Biochemist: How does a nanobody grip a site where aromatic and aliphatic side chains lie among charged ones, spread over helices, strands and a loop?

The target is a bacterial monooxygenase: MNNHLFIIARIFPKTEFFAQAKQAILSIVPNTLEEEGCLQFAVHEDGKCLFLYEEWRSQEDLEKHYTMPYIAPIFEAYKEWLKEPVEINKLERLV

The starting nanobody is: QLQLQESGPGLVKPSETLSLTCTVSGGSISPILKLWSWIRQPPGKGLEWIGHIYLLGGTKYNPSLENRVTISVDTSKNQFSLKLSSVTAADTAVYYCARGDILDWPSLVYDYRGQGTLVTVSS

This is the structural model for those sequences.
Amino acid sequence: MNNHLFIIARIFPKTEFFAQAKQAILSIVPNTLEEEGCLQFAVHEDGKCLFLYEEWRSQEDLEKHYTMPYIAPIFEAYKEWLKEPVEINKLERLV
Amino acid sequence: QLQLQESGPGLVKPSETLSLTCTVSGGSISPILKLWSWIRQPPGKGLEWIGHIYLLGGTKYNPSLENRVTISVDTSKNQFSLKLSSVTAADTAVYYCARGDILDWPSLVYDYRGQGTLVTVSS
């Protein structure tokens, strides 16, 4: 039975901070993909929202990811940059 | 083992603000995926979800209460709090703080819950 964790995170920047929020996420992608527990980390956008589709070995590995030093500056900036809180949804993979 | 304990006045006058604090011990409030929640049970009724907060500053509130509710967190004290403004007798209930996980949302699942504190709204 596959116990991998699949999530989608949706990030809602204020219009004036969209480019900065996008750049911050893109800047951490290489470090994130090197994490042993990260199996997939795909970033999409529609011009108003950033969508992060993620696959992790476990919830523990996702929680470890959030403690990494390259993440803290992003969370701090989000206090100013986001118009809405980050939404995270757990997914079940169908195919 | 993580424990949650509610504290605050048990009697609140109508039109005033109900204020409760949940103290977390035996564990940290800092894990980012946890939902720090307030629920209540009015006399003779079922449990009602009031709202929750997680450490990215995200709050969600029951729509029936949202214009009167504020939930906040103080990580330095390992505490989170509830303020419910403009209370009436209908707000008399046992209030519980509880921990959920954002990955279970929108299902209201809690792995730890306080023992509850009765708040009576009365003159």
């Amino acid at each position: 039975m596959n116990n991998h964790l699949f999530i989608i995170a949706r990030i809602f920047p204020k219009t004036e901070f969209f480019a900065q929020a996008k750049q911050a996420i893109l800047s951490i992608v290489p470090n994130t993909l090197e994490e042993e527990g990260c199996l997939q980390f795909a970033v999409h956008e529609d011009g108003k929202c950033l969508f992060l589709y993620e696959e992790w070995r476990s919830q523990e590995d996702l929680e470890k990811h959030y403690t990494m030093p390259y993440i803290a500056p992003i969370f701090e900036a989000y206090k100013e940059w986001l118009k809405e809180p980050v939404e995270i949804n757990k997914l079940e993979r169908l195919v | 083992q993580l424990q949650l304990q509610e504290s605050g006045p048990g009697l609140v006058k109508p039109s005033e603000t109900l204020s409760l604090t949940c103290t977390v011990s035996g564990g940290s409030i800092s894990p980012i995926l946890k939902l720090w929640s307030w629920i209540r049970q009015p006399p003779g009724k079922g449990l009602e979800w009031i709202g929750h907060i997680y450490l990215l500053g995200g709050t969600k509130y029951n729509p029936s209460l949202e214009n009167r509710v504020t939930i906040s967190v103080d990580t330095s004290k390992n505490q989170f709090s509830l303020k419910l403004s403009s209370v009436t007798a209908a707000d008399t209930a046992v209030y519980y703080c509880a921990r959920g996980d954002i990955l279970d949302w929108p299902s209201l699942v809690y792995d730890y819950r306080g023992q509850g504190t009765l708040v009576t709204v009365s003159s």

Structural biologist: The structures and the effects on binding are all computational predictions, not experimental measurements. Residues are numbered sequentially along each chain, without an antibody scheme.

Biochemist: What does Y54→W do in the binder's CDR2?

Structural biologist: Y54 only grazes target V86. The variant scores above the start and becomes the parent sequence. W54 lies against target F75 and I88, so the larger ring probably reaches nonpolar surface that tyrosine misses.

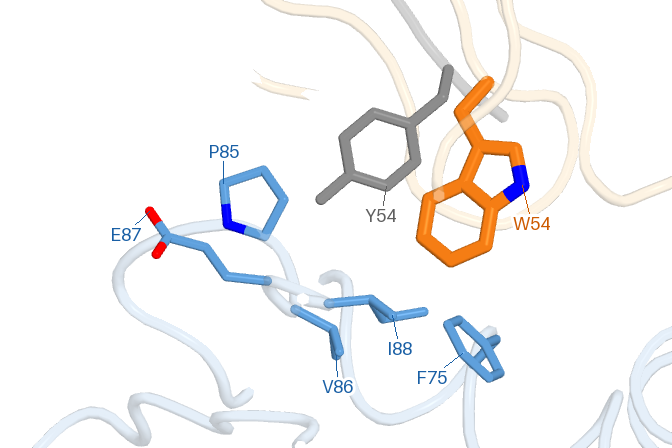
Y54→W near target F75 and I88, with the old side chain gray, the new one orange and target residues blue. In every panel, a dashed line is a polar contact in that particular model; the text follows the consensus of the predictions, so the two can differ.

Biochemist: And L56→V with L103→R and P106→V?

Structural biologist: L56 in CDR2 rests on target Y66 and F75. In CDR3, L103 meets target L5 and Q59, and P106 brushes N89. This scores far below the parent sequence and has no reliable pose. Shortening one leucine and charging another may spoil the packing, but their effects can't be separated.

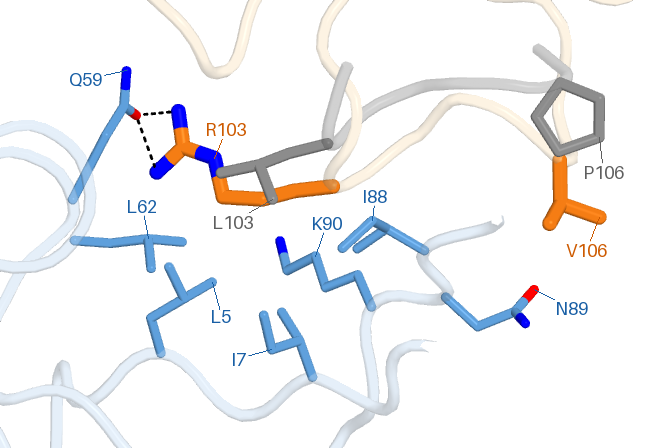
L103→R and P106→V with target L5, Q59 and N89.

Biochemist: What about I102→T and W105→Y in CDR3?

Structural biologist: I102 sits against target I88, while W105 skims I88 and N89. The pair scores far below the parent sequence. Its placement is uncertain, though small, polar threonine would plausibly cover I88 less well.

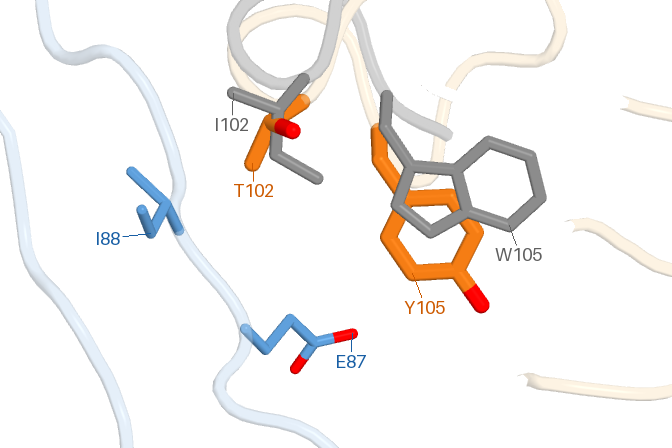
I102→T and W105→Y beside target E87 and I88.

Biochemist: How does P31→T fare in CDR1?

Structural biologist: P31 has only a glancing contact with target E63. The variant scores below the parent sequence. T31 finds no stable partner, binder I32 loses target E63, and binder L33 loses target Q59. Proline's rigidity may position those neighbors.

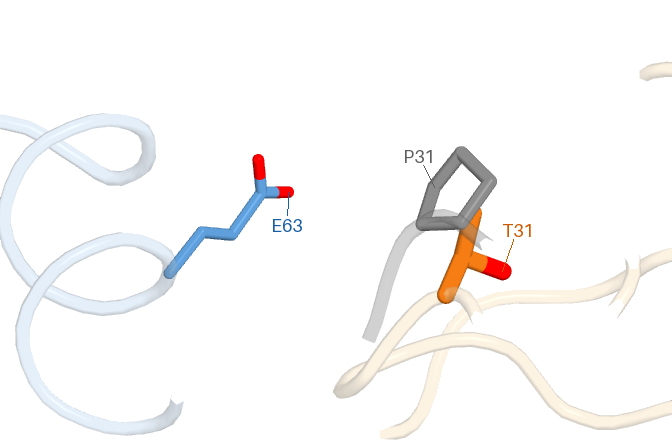
P31→T near target E63.

Biochemist: Suppose W54→D, L55→A and V109→I come together?

Structural biologist: W54 covers target F75 and I88, while L55 in CDR2 and V109 in CDR3 have no lasting target contact. This scores above the parent sequence and replaces it. D54 lightly touches target P85 and V86, A55 grazes K79, and I109 makes no consistent contact. The pose shifts, and binder I32 trades target E63 for F75. That better nonpolar match may help, but the contacts don't clearly explain the gain.

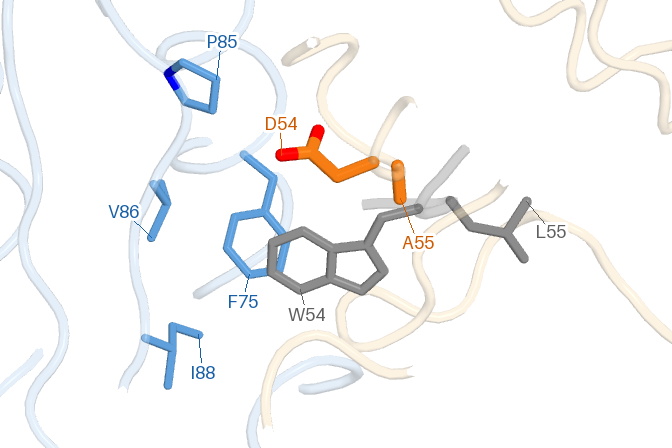
W54→D and L55→A with target F75, P85, V86 and I88.

Biochemist: What happens with L33→I and G58→A?

Structural biologist: L33 in CDR1 nestles among target helix residues Q59, L62, E63 and Y66, and G58 in CDR2 just reaches target P85. The variant scores far below the parent sequence, with no dependable pose. Branching nearer the backbone might fit the helix poorly, or alanine might restrict CDR2.

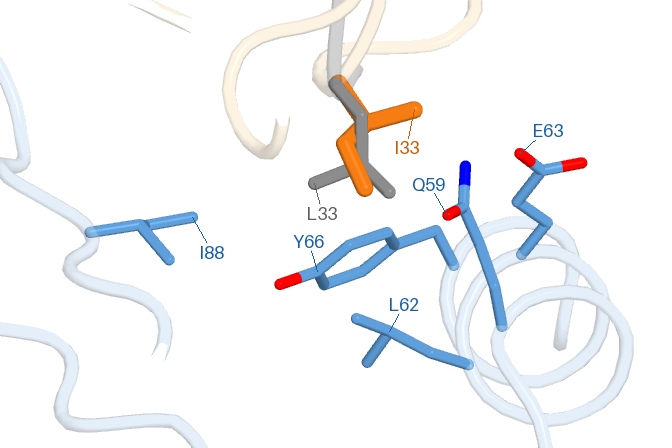
L33→I among target Q59, L62, E63 and Y66.

Biochemist: And L103→Q alone?

Structural biologist: L103 contacts target L5 and Q59. Glutamine scores far below the parent sequence, and the model cannot place the binder confidently. An amide of similar size is costly to bury without hydrogen bonds, so this spot probably needs a hydrophobic side chain.

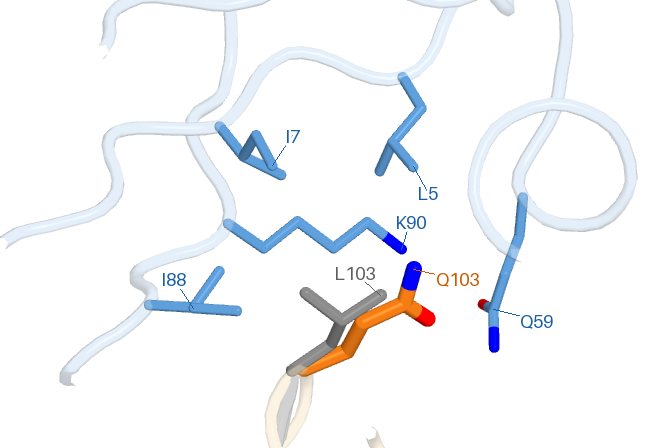
L103→Q, drawn on the parent's pose, with target L5, I7 and Q59.

Biochemist: How about I32→L with L103→G?

Structural biologist: I32 in CDR1 leans on target Y66 and F75, and L103 on L5 and Q59. Together the mutations score far below the parent sequence, leaving the pose unresolved. Removing the side chain at 103 is a likely cause, although I32→L could contribute.

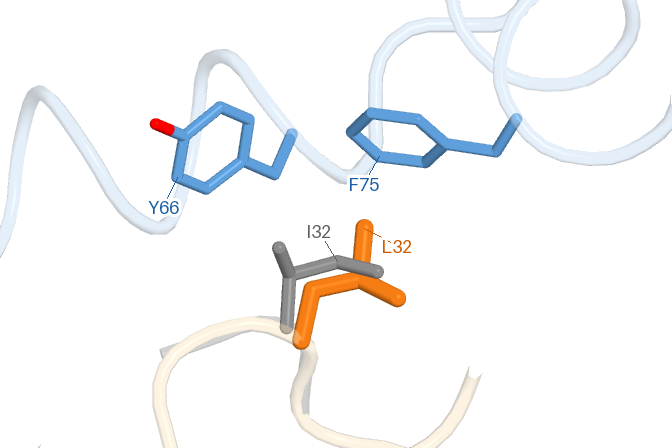
I32→L, drawn on the parent's pose, with target Y66 and F75.

Biochemist: What do K34→Y and G58→F give?

Structural biologist: K34 in CDR1 has no regular target partner, and G58 skims target P85. The variant scores above the parent sequence, so both mutations carry forward. F58 spreads along the target loop of L82, K83, E84 and P85, while Y34 only brushes E63. Binder I32 gains target V86, though binder L33 loses Q59 and binder K60 loses its salt bridge to E87. The new loop packing seems the likelier benefit.

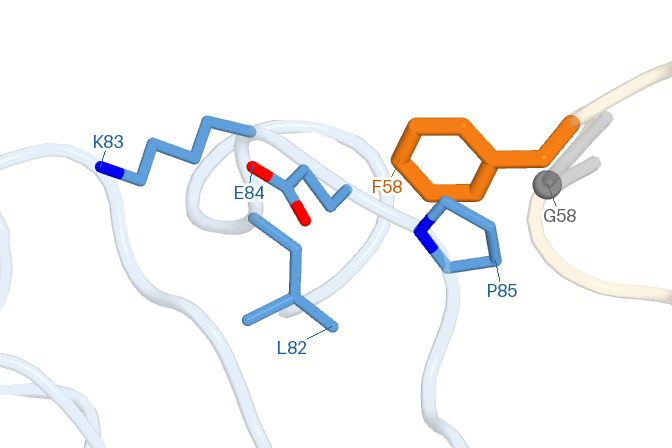
G58→F beside target L82, K83, E84 and P85.

Biochemist: Then A55→E with F58→W?

Structural biologist: A55 grazes target K79, and F58 covers that loop. This pair scores far below the parent sequence. W58 touches the same loop residues, E55 forms no stable contact even with K79, and binder I32 loses target V86. The cost could come from the bulkier ring or from another acid beside binder D54, but the contacts hardly explain its size.

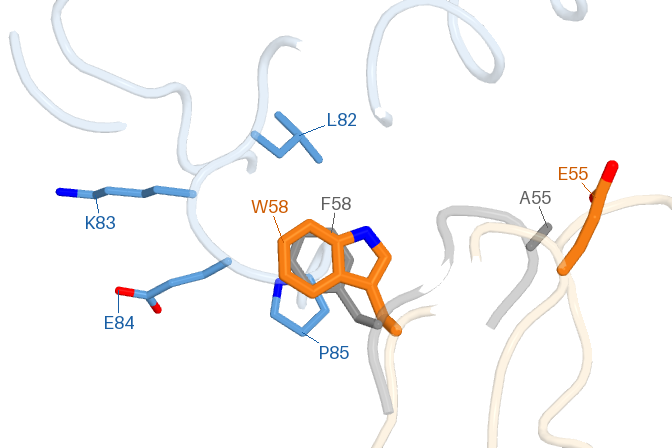
A55→E and F58→W with target L82 through P85.

Biochemist: What about I32→F with Y34→K?

Structural biologist: I32 meets target Y66, F75 and V86, and Y34 lightly touches E63. Scoring above the parent sequence, this variant takes its place. F32 keeps the same partners and K34 forms a salt bridge with target E63, although binder L33 loses L62. Both aromatic packing and charge pairing could contribute. Lysine lacks that bridge in earlier parents, so it apparently depends on its surroundings.

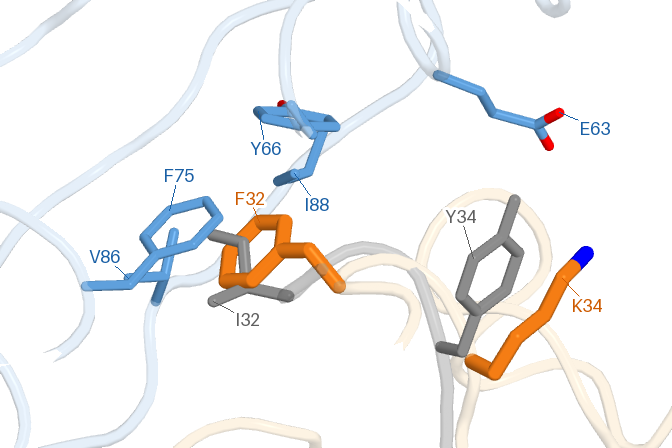
I32→F and Y34→K with target E63, Y66, F75 and V86.

Biochemist: And K34→N plus L56→E?

Structural biologist: K34 pairs with target E63, while L56 lies on F75 and K79. The result scores far below the parent sequence. N34 has no lasting contact, E56 retains only F75, and binder F58 loses target L82 and K83. Breaking the bridge and putting a carboxylate against a phenyl ring probably both hurt.

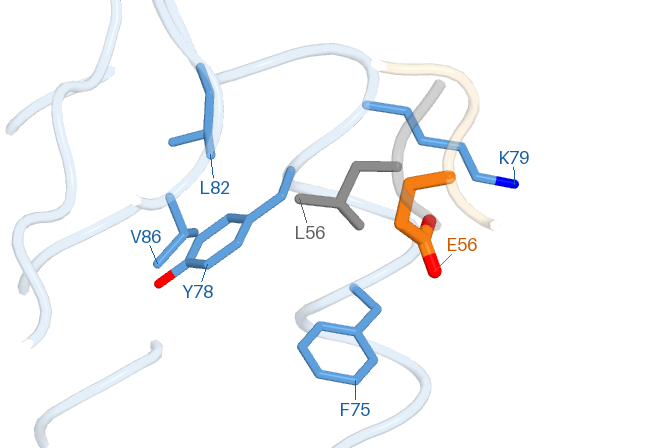
L56→E near target F75, Y78 and K79.

Biochemist: What does L33→I do by itself?

Structural biologist: L33 now rests on target E63 and Y66. Isoleucine scores below the parent sequence. Its partners are unchanged, so the contacts offer no explanation, though leucine's shape may fit the helix better.

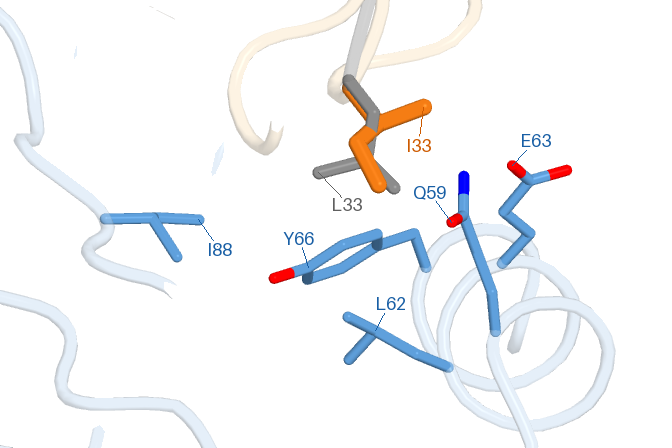
L33→I beside target E63 and Y66.

Biochemist: How do I29→V, D54→Y and F58→S fare together?

Structural biologist: I29 in CDR1 has no consistent target contact, D54 skims target P85, and F58 lines the loop from L82 to P85. They score far below the parent sequence, without a trustworthy pose. Serine is probably too small to replace the ring, but the other mutations may share the blame.

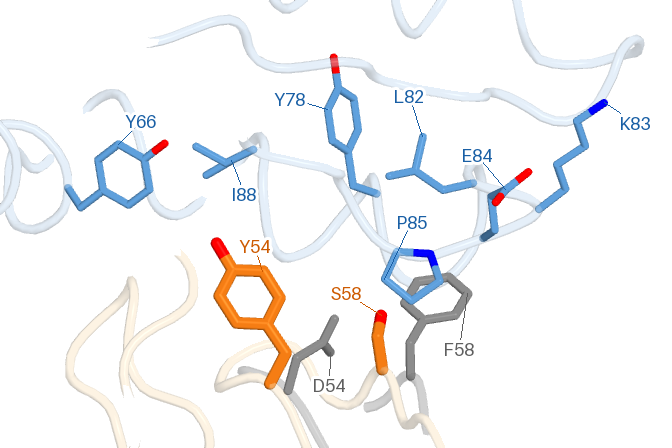
D54→Y and F58→S with target Y78 and L82 through P85.

Biochemist: What of L33→I, K34→R and F58→R?

Structural biologist: L33 touches target E63 and Y66, K34 bridges to E63, and F58 sits on the loop. This variant scores far below the parent sequence, and no convincing arrangement emerges. Arginine preserves the charge at 34, so losing the ring at 58 may be compounding the cost of isoleucine at 33.

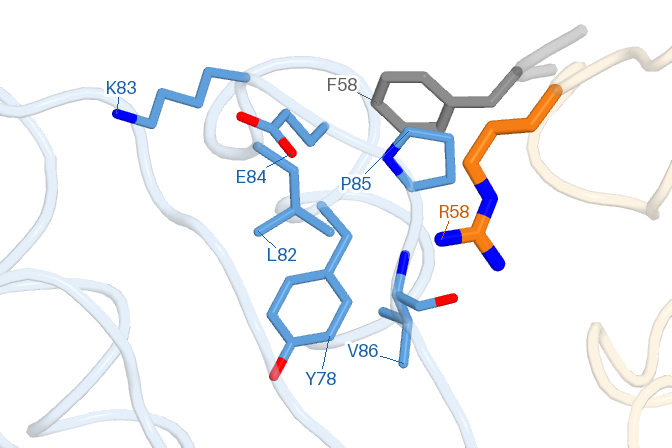
F58→R near target L82, K83, E84 and P85.

Biochemist: And K34→Y with F58→S?

Structural biologist: K34 holds target E63, and F58 covers L82 through P85. The combination scores far below the parent sequence, with its pose in doubt. Since Y34 is tolerated alongside F58 in an earlier parent, serine is the stronger suspect, though the salt bridge is also given up.

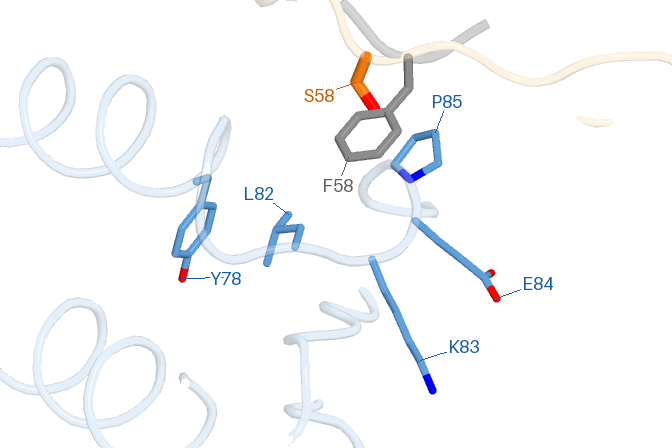
F58→S beside target L82, K83, E84 and P85.

Biochemist: Which design is best overall?

Structural biologist: The one carrying I32→F, Y54→D, L55→A, G58→F and V109→I. It scores far above the start, with a confidently predicted interface.

Its sequence is: QLQLQESGPGLVKPSETLSLTCTVSGGSISPFLKLWSWIRQPPGKGLEWIGHIDALGFTKYNPSLENRVTISVDTSKNQFSLKLSSVTAADTAVYYCARGDILDWPSLIYDYRGQGTLVTVSS

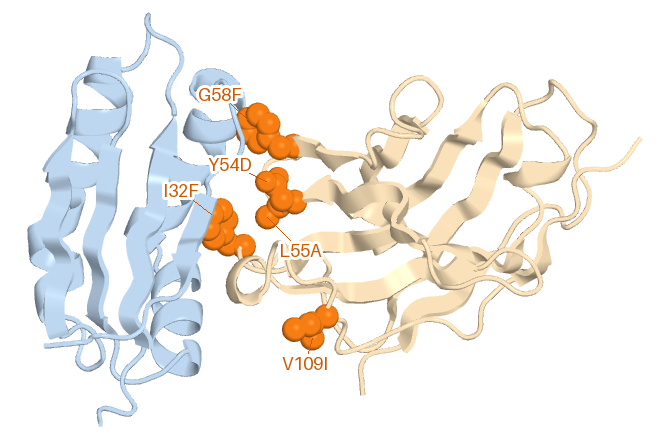
The final complex, with the target pale blue, the binder pale orange and side chains that differ from the start as orange spheres.

Biochemist: So what does this target want from a binder?

Structural biologist: The predictions favor nonpolar packing from all three CDRs. In CDR1, that means phenylalanine at 32 against target Y66, F75 and V86, and leucine at 33 against E63 and Y66, supported by lysine at 34 pairing with E63. In CDR2, it means leucine at 56 on target F75 and K79, and phenylalanine at 58 along L82 to P85. In CDR3, aliphatic I102 covers target I88, L103 meets L5, Q59 and I88, and D101 hydrogen-bonds to Q59 despite lying near the like charge of E63.

The clearest things to avoid, from single mutations, are glutamine at binder position 103, isoleucine at 33 and threonine in place of P31. Less directly, the combined mutations argue against polar replacements at 56 and 102, and against serine, arginine or tryptophan at 58.